# Binding a helical face of VdcD

The binder covered one face of a helix in the vanillate decarboxylase protein VdcD, along with two neighboring loop segments. This surface mixed small and nonpolar side chains with a run of charged ones. All structures and binding outcomes described here were computed, not measured.

Target sequence: MTESHRHALEQWTFDAWPPAVVSLFDGTALERHADFAASLLVATDDGQLRTTLLSVGEIYARDPRTLLLALWPQSRAARALAQRRAAALTLVADGAFYQAQLDVTPLEGTFGGLAGFAATIAHGDAQRVGYARLATGVTFALEGERTAVLARWQRQVEHLRRAAARLQ

Starting binder, a 72-residue miniprotein: SIVQKDEDGNELFRFDTDSDGDTLIATITVKAKGQSKKAVAAIVKNLAELAKDYAEEDGYEDLKINIDIDYN

Folding the sequences together gives this model.
């Protein structure tokens, strides 16, 4: 093992999402990021850890520290967030693996039939290995009527954007 | 204005609002070339629902929706 390989692991903490991540969730280019997914991890009331995937249609960045999330109100994830007020979010961006511990607050009201949550970084850890760059995280391809999905996502993101504007 | 574009920068749909007293005026524009009739209907439905959400949230008494489907 060469010296460069042993020192190629980069690890750092963060308290704000980097610009590359914030730009994924600005609501302006849903089609370009339609294959992106982040993994939301929640602890359910039975003590299990469960993951769900969030698309760019379910996430809006209010600012570099706070994301707004939209989930189905009857989902196990939405109930867990409302009770525990905490979650983790993982994603890959710019060759690095990001993991954020989130303080979660339910948003008042629902708009478009979804439950909204504000998620602020409590603690972030990221890593990159210089010799083995992460190419991507979880991705998916929209099947069927792609533009109709984008219109639904646009409605969802607009609800989150308006909720973000009301937060003080 | 809300505008969504494809990878090449071509407009897919547009949503605009304006007001006239107690009336919200929403204009929905859909570039229908290359879209199935079912897809166009779904786009219009989602944007019309958004217009209704705006009217309710902002307290308008009336809502007028203009729909412009461009088949070229």
């Amino acid at each position: 093992m060469t010296e460069s390989h042993r020192h190629a692991l980069e690890q750092w903490t963060f308290d704000a999402w980097p610009p590359a991540v914030v730009s994924l969730f600005d609501g302006t280019a849903l089609e370009r990021h339609a294959d992106f997914a982040a993994s939301l991890l929640v602890a359910t009331d039975d003590g299990q850890l469960r993951t769900t995937l969030l698309s760019v249609g379910e996430i809006y960045a209010r600012d570099p520290r706070t994301l707004l999330l939209a989930l189905w109100p009857q989902s196990r994830a939405a109930r867990a967030l409302a009770q525990r007020r905490a979650a983790a979010l993982t994603l890959v961006a710019d060759g690095a693996f990001y993991q954020a511990q989130l303080d979660v607050t339910p948003l008042e009201g629902t708009f478009g039939g979804l439950a909204g949550f504000a998620a602020t970084i409590a603690h972030g850890d990221a890593q990159r290995v210089g010799y083995a760059r992460l190419a991507t995280g979880v991705t998916f391809a929209l099947e069927g009527e792609r533009t109709a999905v984008l219109a639904r996502w646009q409605r969802q993101v607009e609800h989150l954007r308006r909720a973000a504007a009301r937060l003080q | 204005s809300i505008v969504q574009k494809d990878e090449d920068g071509n407009e897919l749909f547009r949503f605009d609002t304006d007001s006239d007293g107690d009336t919200l005026i929403a204009t929905i524009t859909v570039k229908a070339k290359g879209q199935s009739k079912k897809a166009v209907a779904a786009i219009v439905k989602n944007l019309a629902e958004l217009a209704k959400d705006y009217a309710e949230e902002d307290g308008y008494e009336d809502l007028k929706i203009n729909i412009d489907i461009d088949y070229n």

The binder's first two strands lay near target Leu30, Glu31 and Thr147 to Glu158, while its first helix ran from target Glu145 to Arg166. Each candidate made one edit to the binder in the best design so far.

## The first strand and its loop

The first candidate changed glutamine 4 to phenylalanine. Gln4 had rested against target Leu30 and hydrogen-bonded to that residue's backbone and to target Gln154. Predicted affinity decreased sharply. The binder could not be placed reliably on the target, perhaps because a rigid ring was too bulky here.

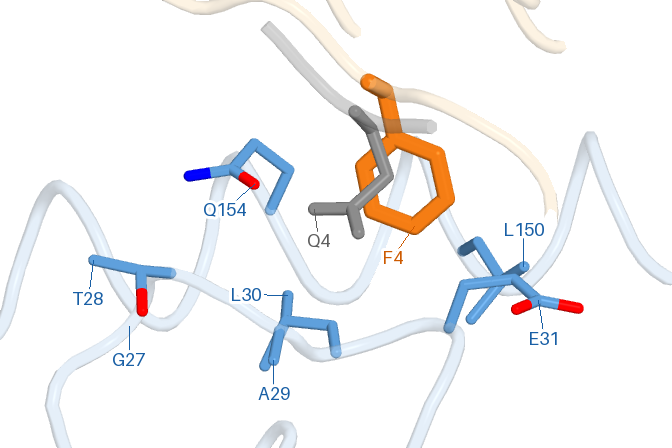
Glutamine 4 to phenylalanine near target Leu30, Leu150 and Gln154, with the old side chain gray, the new one orange and target residues blue. The close-ups each come from a single predicted structure, whose polar contacts are dashed; the text follows the consensus of the predictions, so the two can differ.

Changing glutamine 4 to methionine replaced the same hydrogen-bonding residue. Predicted binding was stronger, and this became the best design so far. Met4 gave up both hydrogen bonds but nestled against target Leu30 and Leu150. A flexible nonpolar chain probably suited the two leucines better than an amide or a ring.

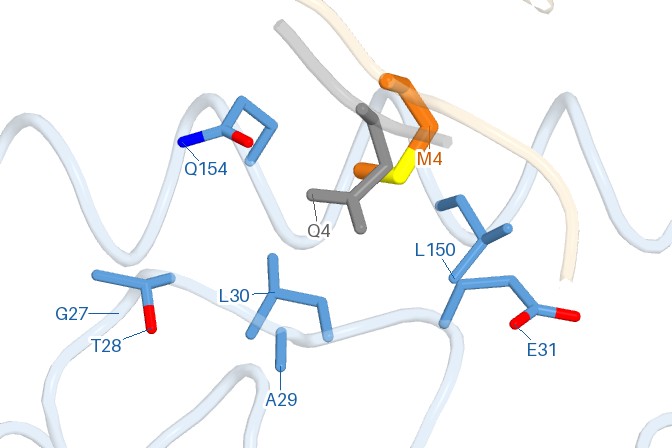
Glutamine 4 to methionine, with target Leu30, Leu150 and Gln154.

In the adjoining loop, aspartate 6 to arginine altered a residue that only grazed target Glu31. The candidate was predicted to bind much more weakly. Despite its opposite charge, Arg6 also just grazed Glu31. Elsewhere, binder Phe13 lost contact with target Thr147 and Leu150, and binder Ala39 with target Glu145, while binder Ala42 met target Ala148. The binder may have shifted on the surface.

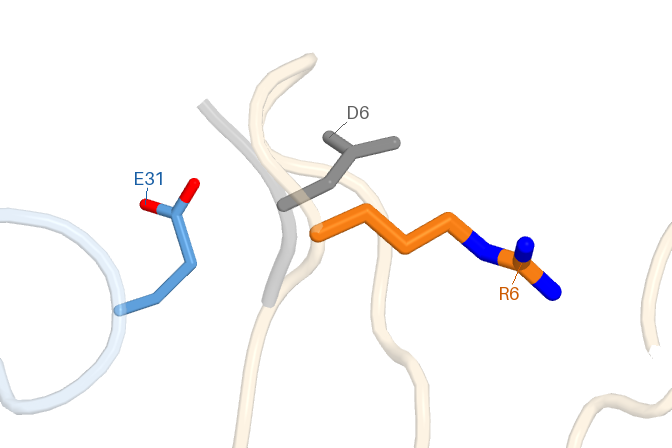
Aspartate 6 to arginine beside target Glu31.

Aspartate 6 to asparagine removed the charge near Glu31 while preserving the residue's size. Predicted affinity was essentially unchanged, and Asp6 stayed. Asn6 made the same marginal contact, suggesting that arginine's cost came from its bulk or positive charge, not from losing the acid.

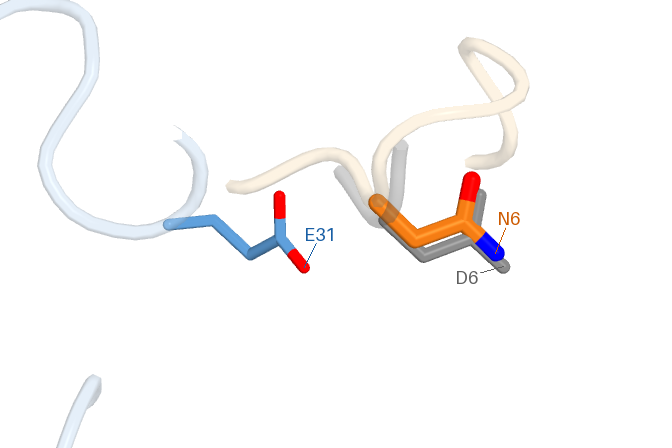
Aspartate 6 to asparagine beside target Glu31.

Lysine 5 to alanine shortened another residue that scarcely reached target Glu31. Predicted affinity increased, and the edit was carried forward. Ala5 remained peripheral, but binder Met4 now also lay against Glu31. The benefit may have been indirect, through how the strand settled.

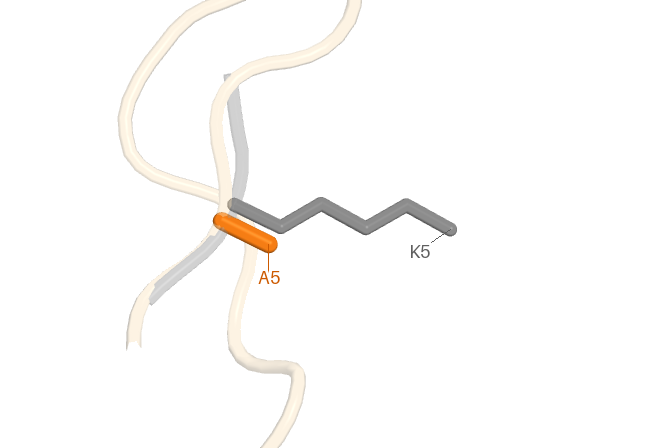
Lysine 5 to alanine, with no target residue close enough to be drawn.

## The helix opposite Arg155 and His159

Aspartate 53 to arginine reversed a charge on the binder's helix. Asp53 had formed a salt bridge with target Arg155, and both touched and hydrogen-bonded to target His159. The edit was predicted to diminish binding greatly. No dependable bound arrangement emerged, plausibly because a long positive side chain repelled Arg155.

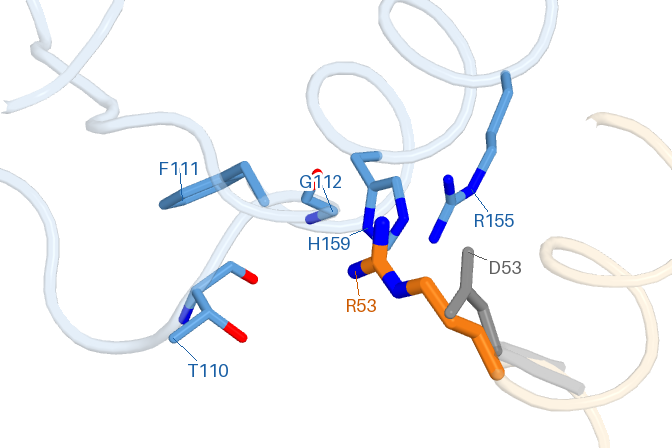
Aspartate 53 to arginine, laid onto the earlier design's pose, with target Arg155 and His159.

## The strand beside Gln154

Isoleucine 2 to tyrosine enlarged a residue that leaned on target Gln154. Predicted binding was far weaker. Tyr2 kept that contact and even added a hydrogen bond to Gln154, so the contacts alone did not explain the loss. The ring may have been hard to accommodate.

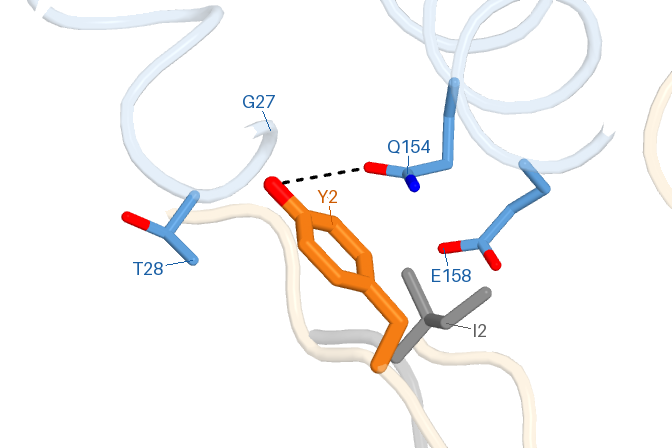
Isoleucine 2 to tyrosine, with target Gln154 and Glu158.

Isoleucine 2 to leucine moved the branch point of the side chain facing Gln154. Predicted affinity held about level, and Ile2 was retained. Leu2 touched both Gln154 and target Glu158, so either medium-sized aliphatic residue seemed to fit.

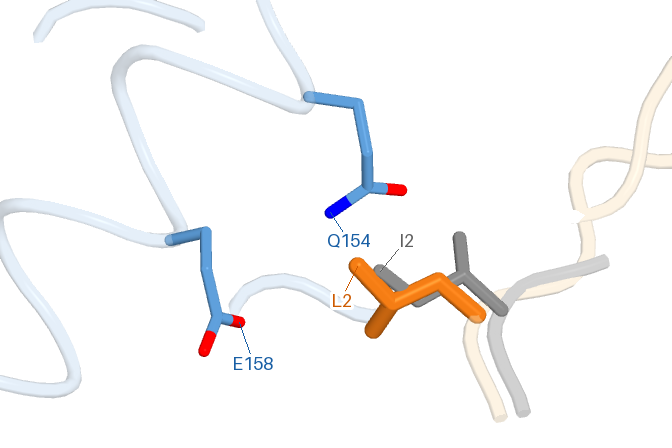
Isoleucine 2 to leucine, with target Gln154 and Glu158.

## The length of the binder's helix

Just before the helix, serine 36 to glutamate changed a residue then in faint contact with target Glu145. This candidate was predicted to bind more weakly. Glu36 brought its negative charge close to Glu145, and repulsion probably outweighed the contacts that binder Glu57 gained with target Arg162 and Arg166.

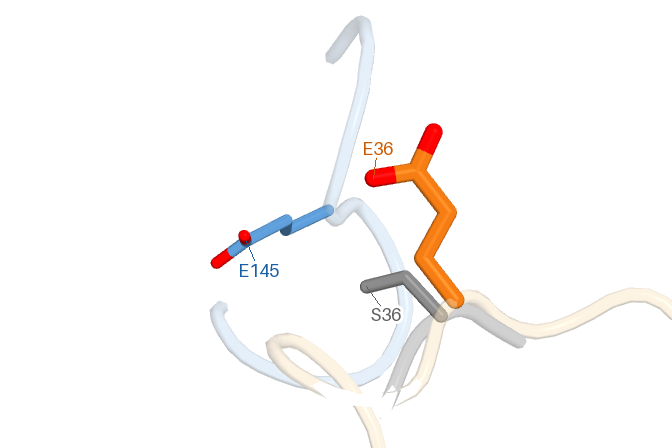
Serine 36 to glutamate beside target Glu145.

At the helix's far end, glutamate 57 to tryptophan replaced a salt bridge partner of target Arg162. The edit was predicted to boost binding and joined the best design so far. Trp57 spread across target Glu158, His159 and Arg162, while binder Tyr54 lost its contact with Arg162. Charged side chains also offer carbon stems and flat groups to pack against, and covering these was probably worth more than an exposed salt bridge.

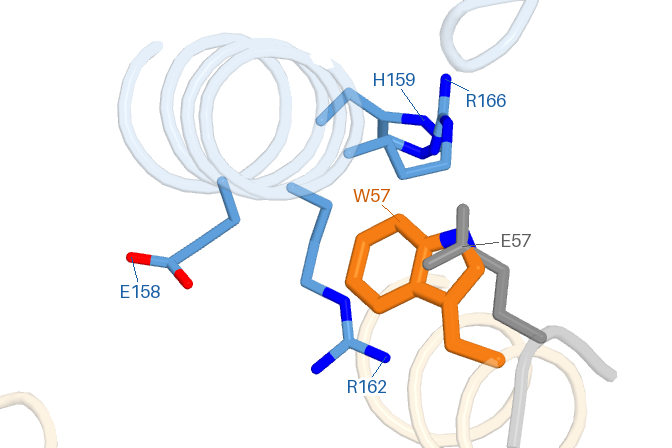
Glutamate 57 to tryptophan, with target Glu158, His159, Arg162 and Arg166.

Glutamate 49 to aspartate shortened an acid that rested on target Arg155. Predicted binding was about the same, so Glu49 remained. Asp49 kept the contact and formed a salt bridge with Arg155, which may have added little because binder Asp53 already paired with that arginine.

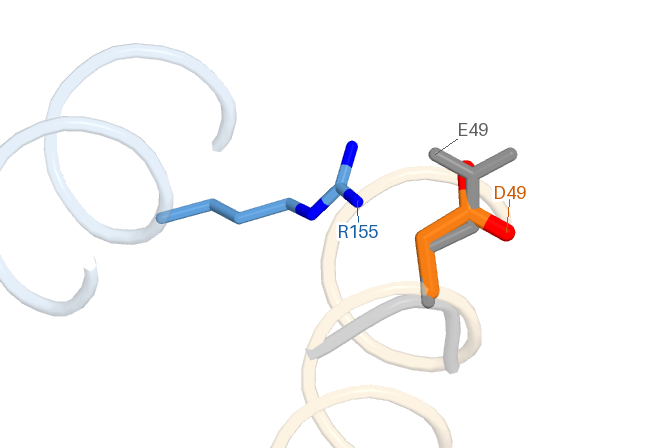
Glutamate 49 to aspartate beside target Arg155.

Aspartate 53 to asparagine neutralized the residue that engaged target Arg155 and His159. Predicted affinity decreased. Asn53 kept only the hydrogen bond to His159, and binder Trp57 lost contact with target Glu158. Losing the salt bridge with nothing gained in return may have been the cost.

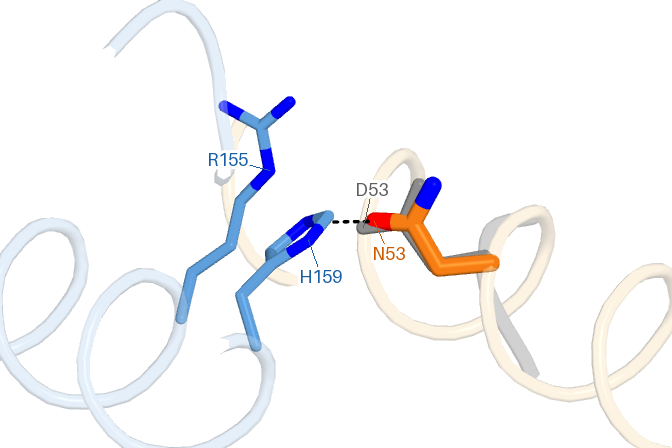
Aspartate 53 to asparagine, with target Arg155 and His159.

Aspartate 53 to glutamate lengthened the same residue and kept its charge. Predicted affinity hardly moved, and Asp53 stayed. Glu53 reproduced all of aspartate's contacts with Arg155 and His159. Trp57 again parted from Glu158, so that change alone was unlikely to explain the asparagine result.

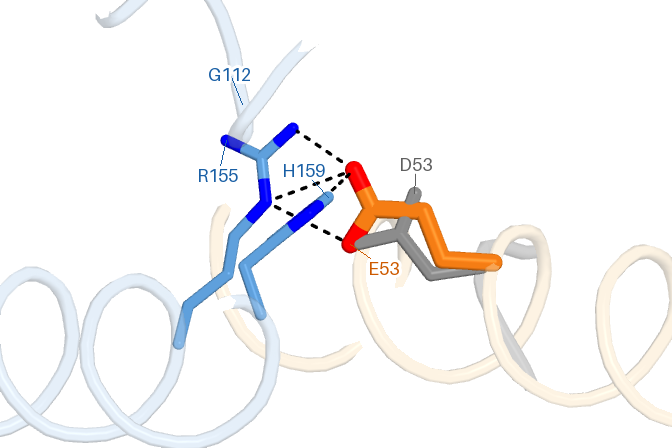
Aspartate 53 to glutamate, with target Arg155 and His159.

## The second strand

Phenylalanine 13 to tyrosine added a hydroxyl to a ring seated on target Thr147, Leu150 and Ala151. Predicted binding was weaker. Tyr13 kept all three contacts and hydrogen-bonded to the backbone of Leu150. That bond perhaps did not repay the cost of taking a hydroxyl out of water and into a largely nonpolar patch.

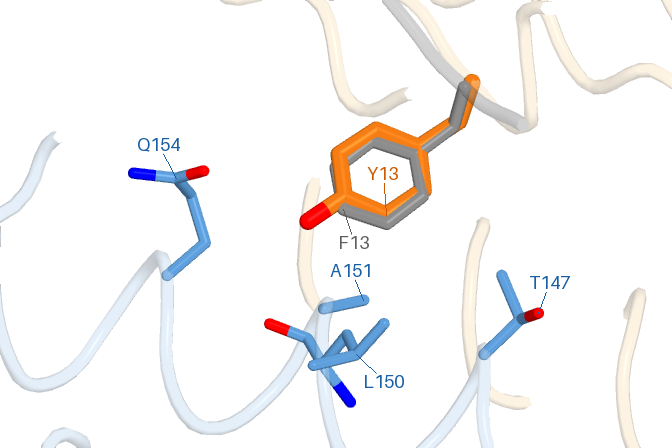
Phenylalanine 13 to tyrosine, with target Thr147, Leu150 and Ala151.

## The helix opposite Arg155 and Glu158

Tyrosine 54 to lysine replaced a hydrogen bond partner of target Glu158. Predicted binding was comparable, and Tyr54 was kept. Lys54 formed a salt bridge with Glu158, but the one between binder Asp58 and target Arg162 disappeared. Gain and loss may have cancelled.

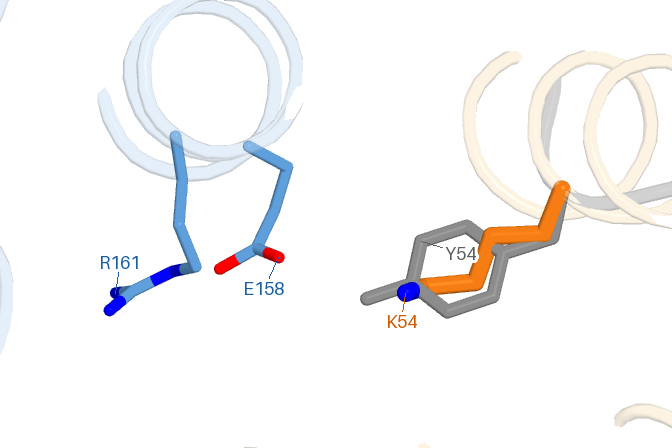
Tyrosine 54 to lysine, with target Glu158 and Arg161.

Leucine 50 to phenylalanine enlarged a residue lying against target Arg155 and Glu158. Predicted affinity decreased steeply. Phe50 kept both contacts and reached target Gln154. Binder Lys38 gained contact with target Glu145, and binder Tyr54 packed against Glu158 as binder Ile2 left it. The ring may have crowded its neighbors into a poorer fit.

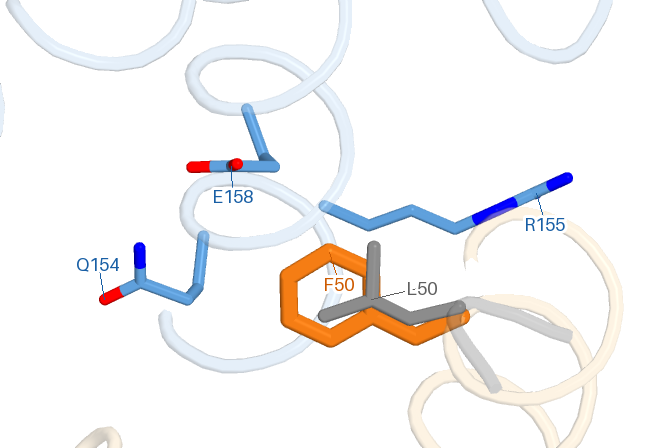
Leucine 50 to phenylalanine, with target Gln154, Arg155 and Glu158.

Aspartate 53 to serine put a small neutral residue in place of the acid that contacted target Arg155 and His159. Predicted affinity stayed much the same, and Asp53 was retained. Ser53 kept only the hydrogen bond to His159, and binder Glu49 and Trp57 lost packing against target Arg155 and Glu158, respectively. However, binder Asn46 now hydrogen-bonded to Arg155, and the Trp57 backbone to target Arg162. These bonds, which the asparagine candidate had not gained, may have made up for the missing salt bridge.

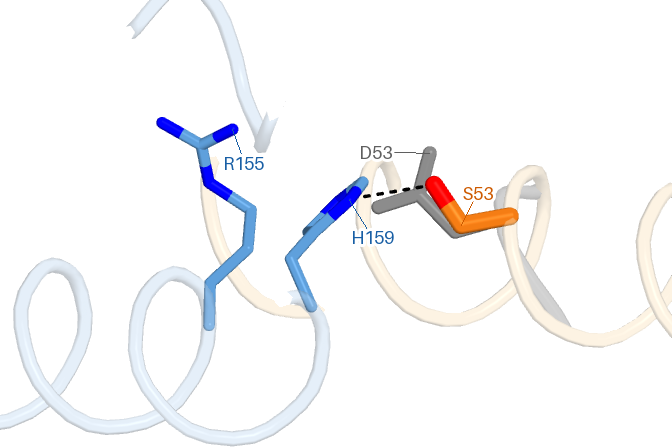
Aspartate 53 to serine, with target Arg155 and His159.

Leucine 50 to glutamate introduced a charge where leucine had met target Arg155 and Glu158. The candidate was predicted to bind far more weakly. Glu50 touched both and hydrogen-bonded to target Gln154, but its charge sat close to Glu158, probably causing repulsion. As with phenylalanine, Tyr54 packed against Glu158 and Ile2 withdrew, suggesting that leucine's shape mattered too.

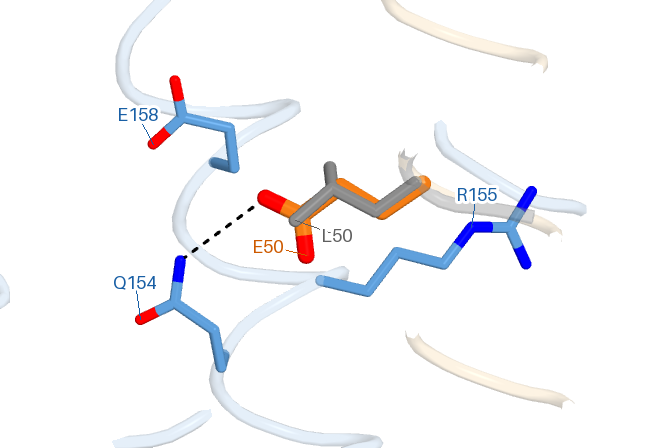
Leucine 50 to glutamate, with target Gln154, Arg155 and Glu158.

## The whole interface

The best design overall carried three edits: glutamine 4 to methionine, lysine 5 to alanine and glutamate 57 to tryptophan. It was predicted to bind much more tightly than the starting design, with a confidently modelled interface.

Final binder: SIVMADEDGNELFRFDTDSDGDTLIATITVKAKGQSKKAVAAIVKNLAELAKDYAEWDGYEDLKINIDIDYN

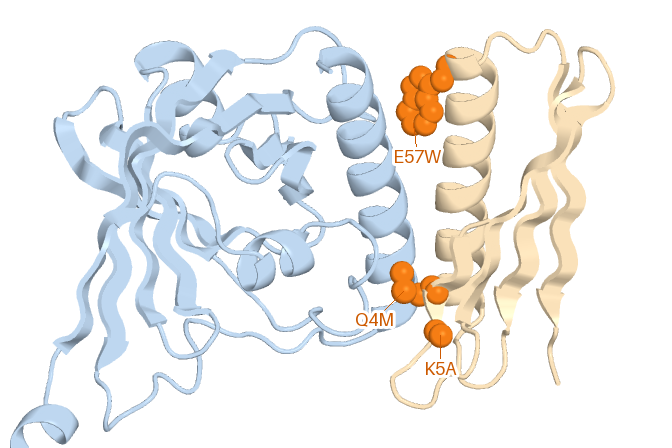
The final complex, with the target pale blue, the binder pale orange and the side chains that differ from the start as orange spheres.

The predictions favored nonpolar side chains of well-matched size. On the binder's strands, that meant methionine at 4 against target Leu30 and Leu150, isoleucine or leucine at 2 against Gln154, and phenylalanine at 13 over Thr147, Leu150 and Ala151, with a small alanine at 5. On its helix, it meant leucine at 50 against target Arg155 and Glu158, and tryptophan at 57 across Glu158, His159 and Arg162. Binder Leu12, Gln35, Ala39, Ile43, Asn46 and Asp58 also contacted the target but were never varied.

Polar binder positions allowed more choice: either acid at 49, tyrosine or lysine at 54, and an acid or serine at 53, though not asparagine. The predictions argued against aromatic rings at 2, 4 and 50, a hydroxyl on the ring at 13, arginine at 6 or 53, and glutamate at 36 or 50, where it faced a target acid. On this surface, an added hydrogen bond or salt bridge was not enough to raise predicted affinity, whereas two of the three retained edits traded such a bond for broader packing.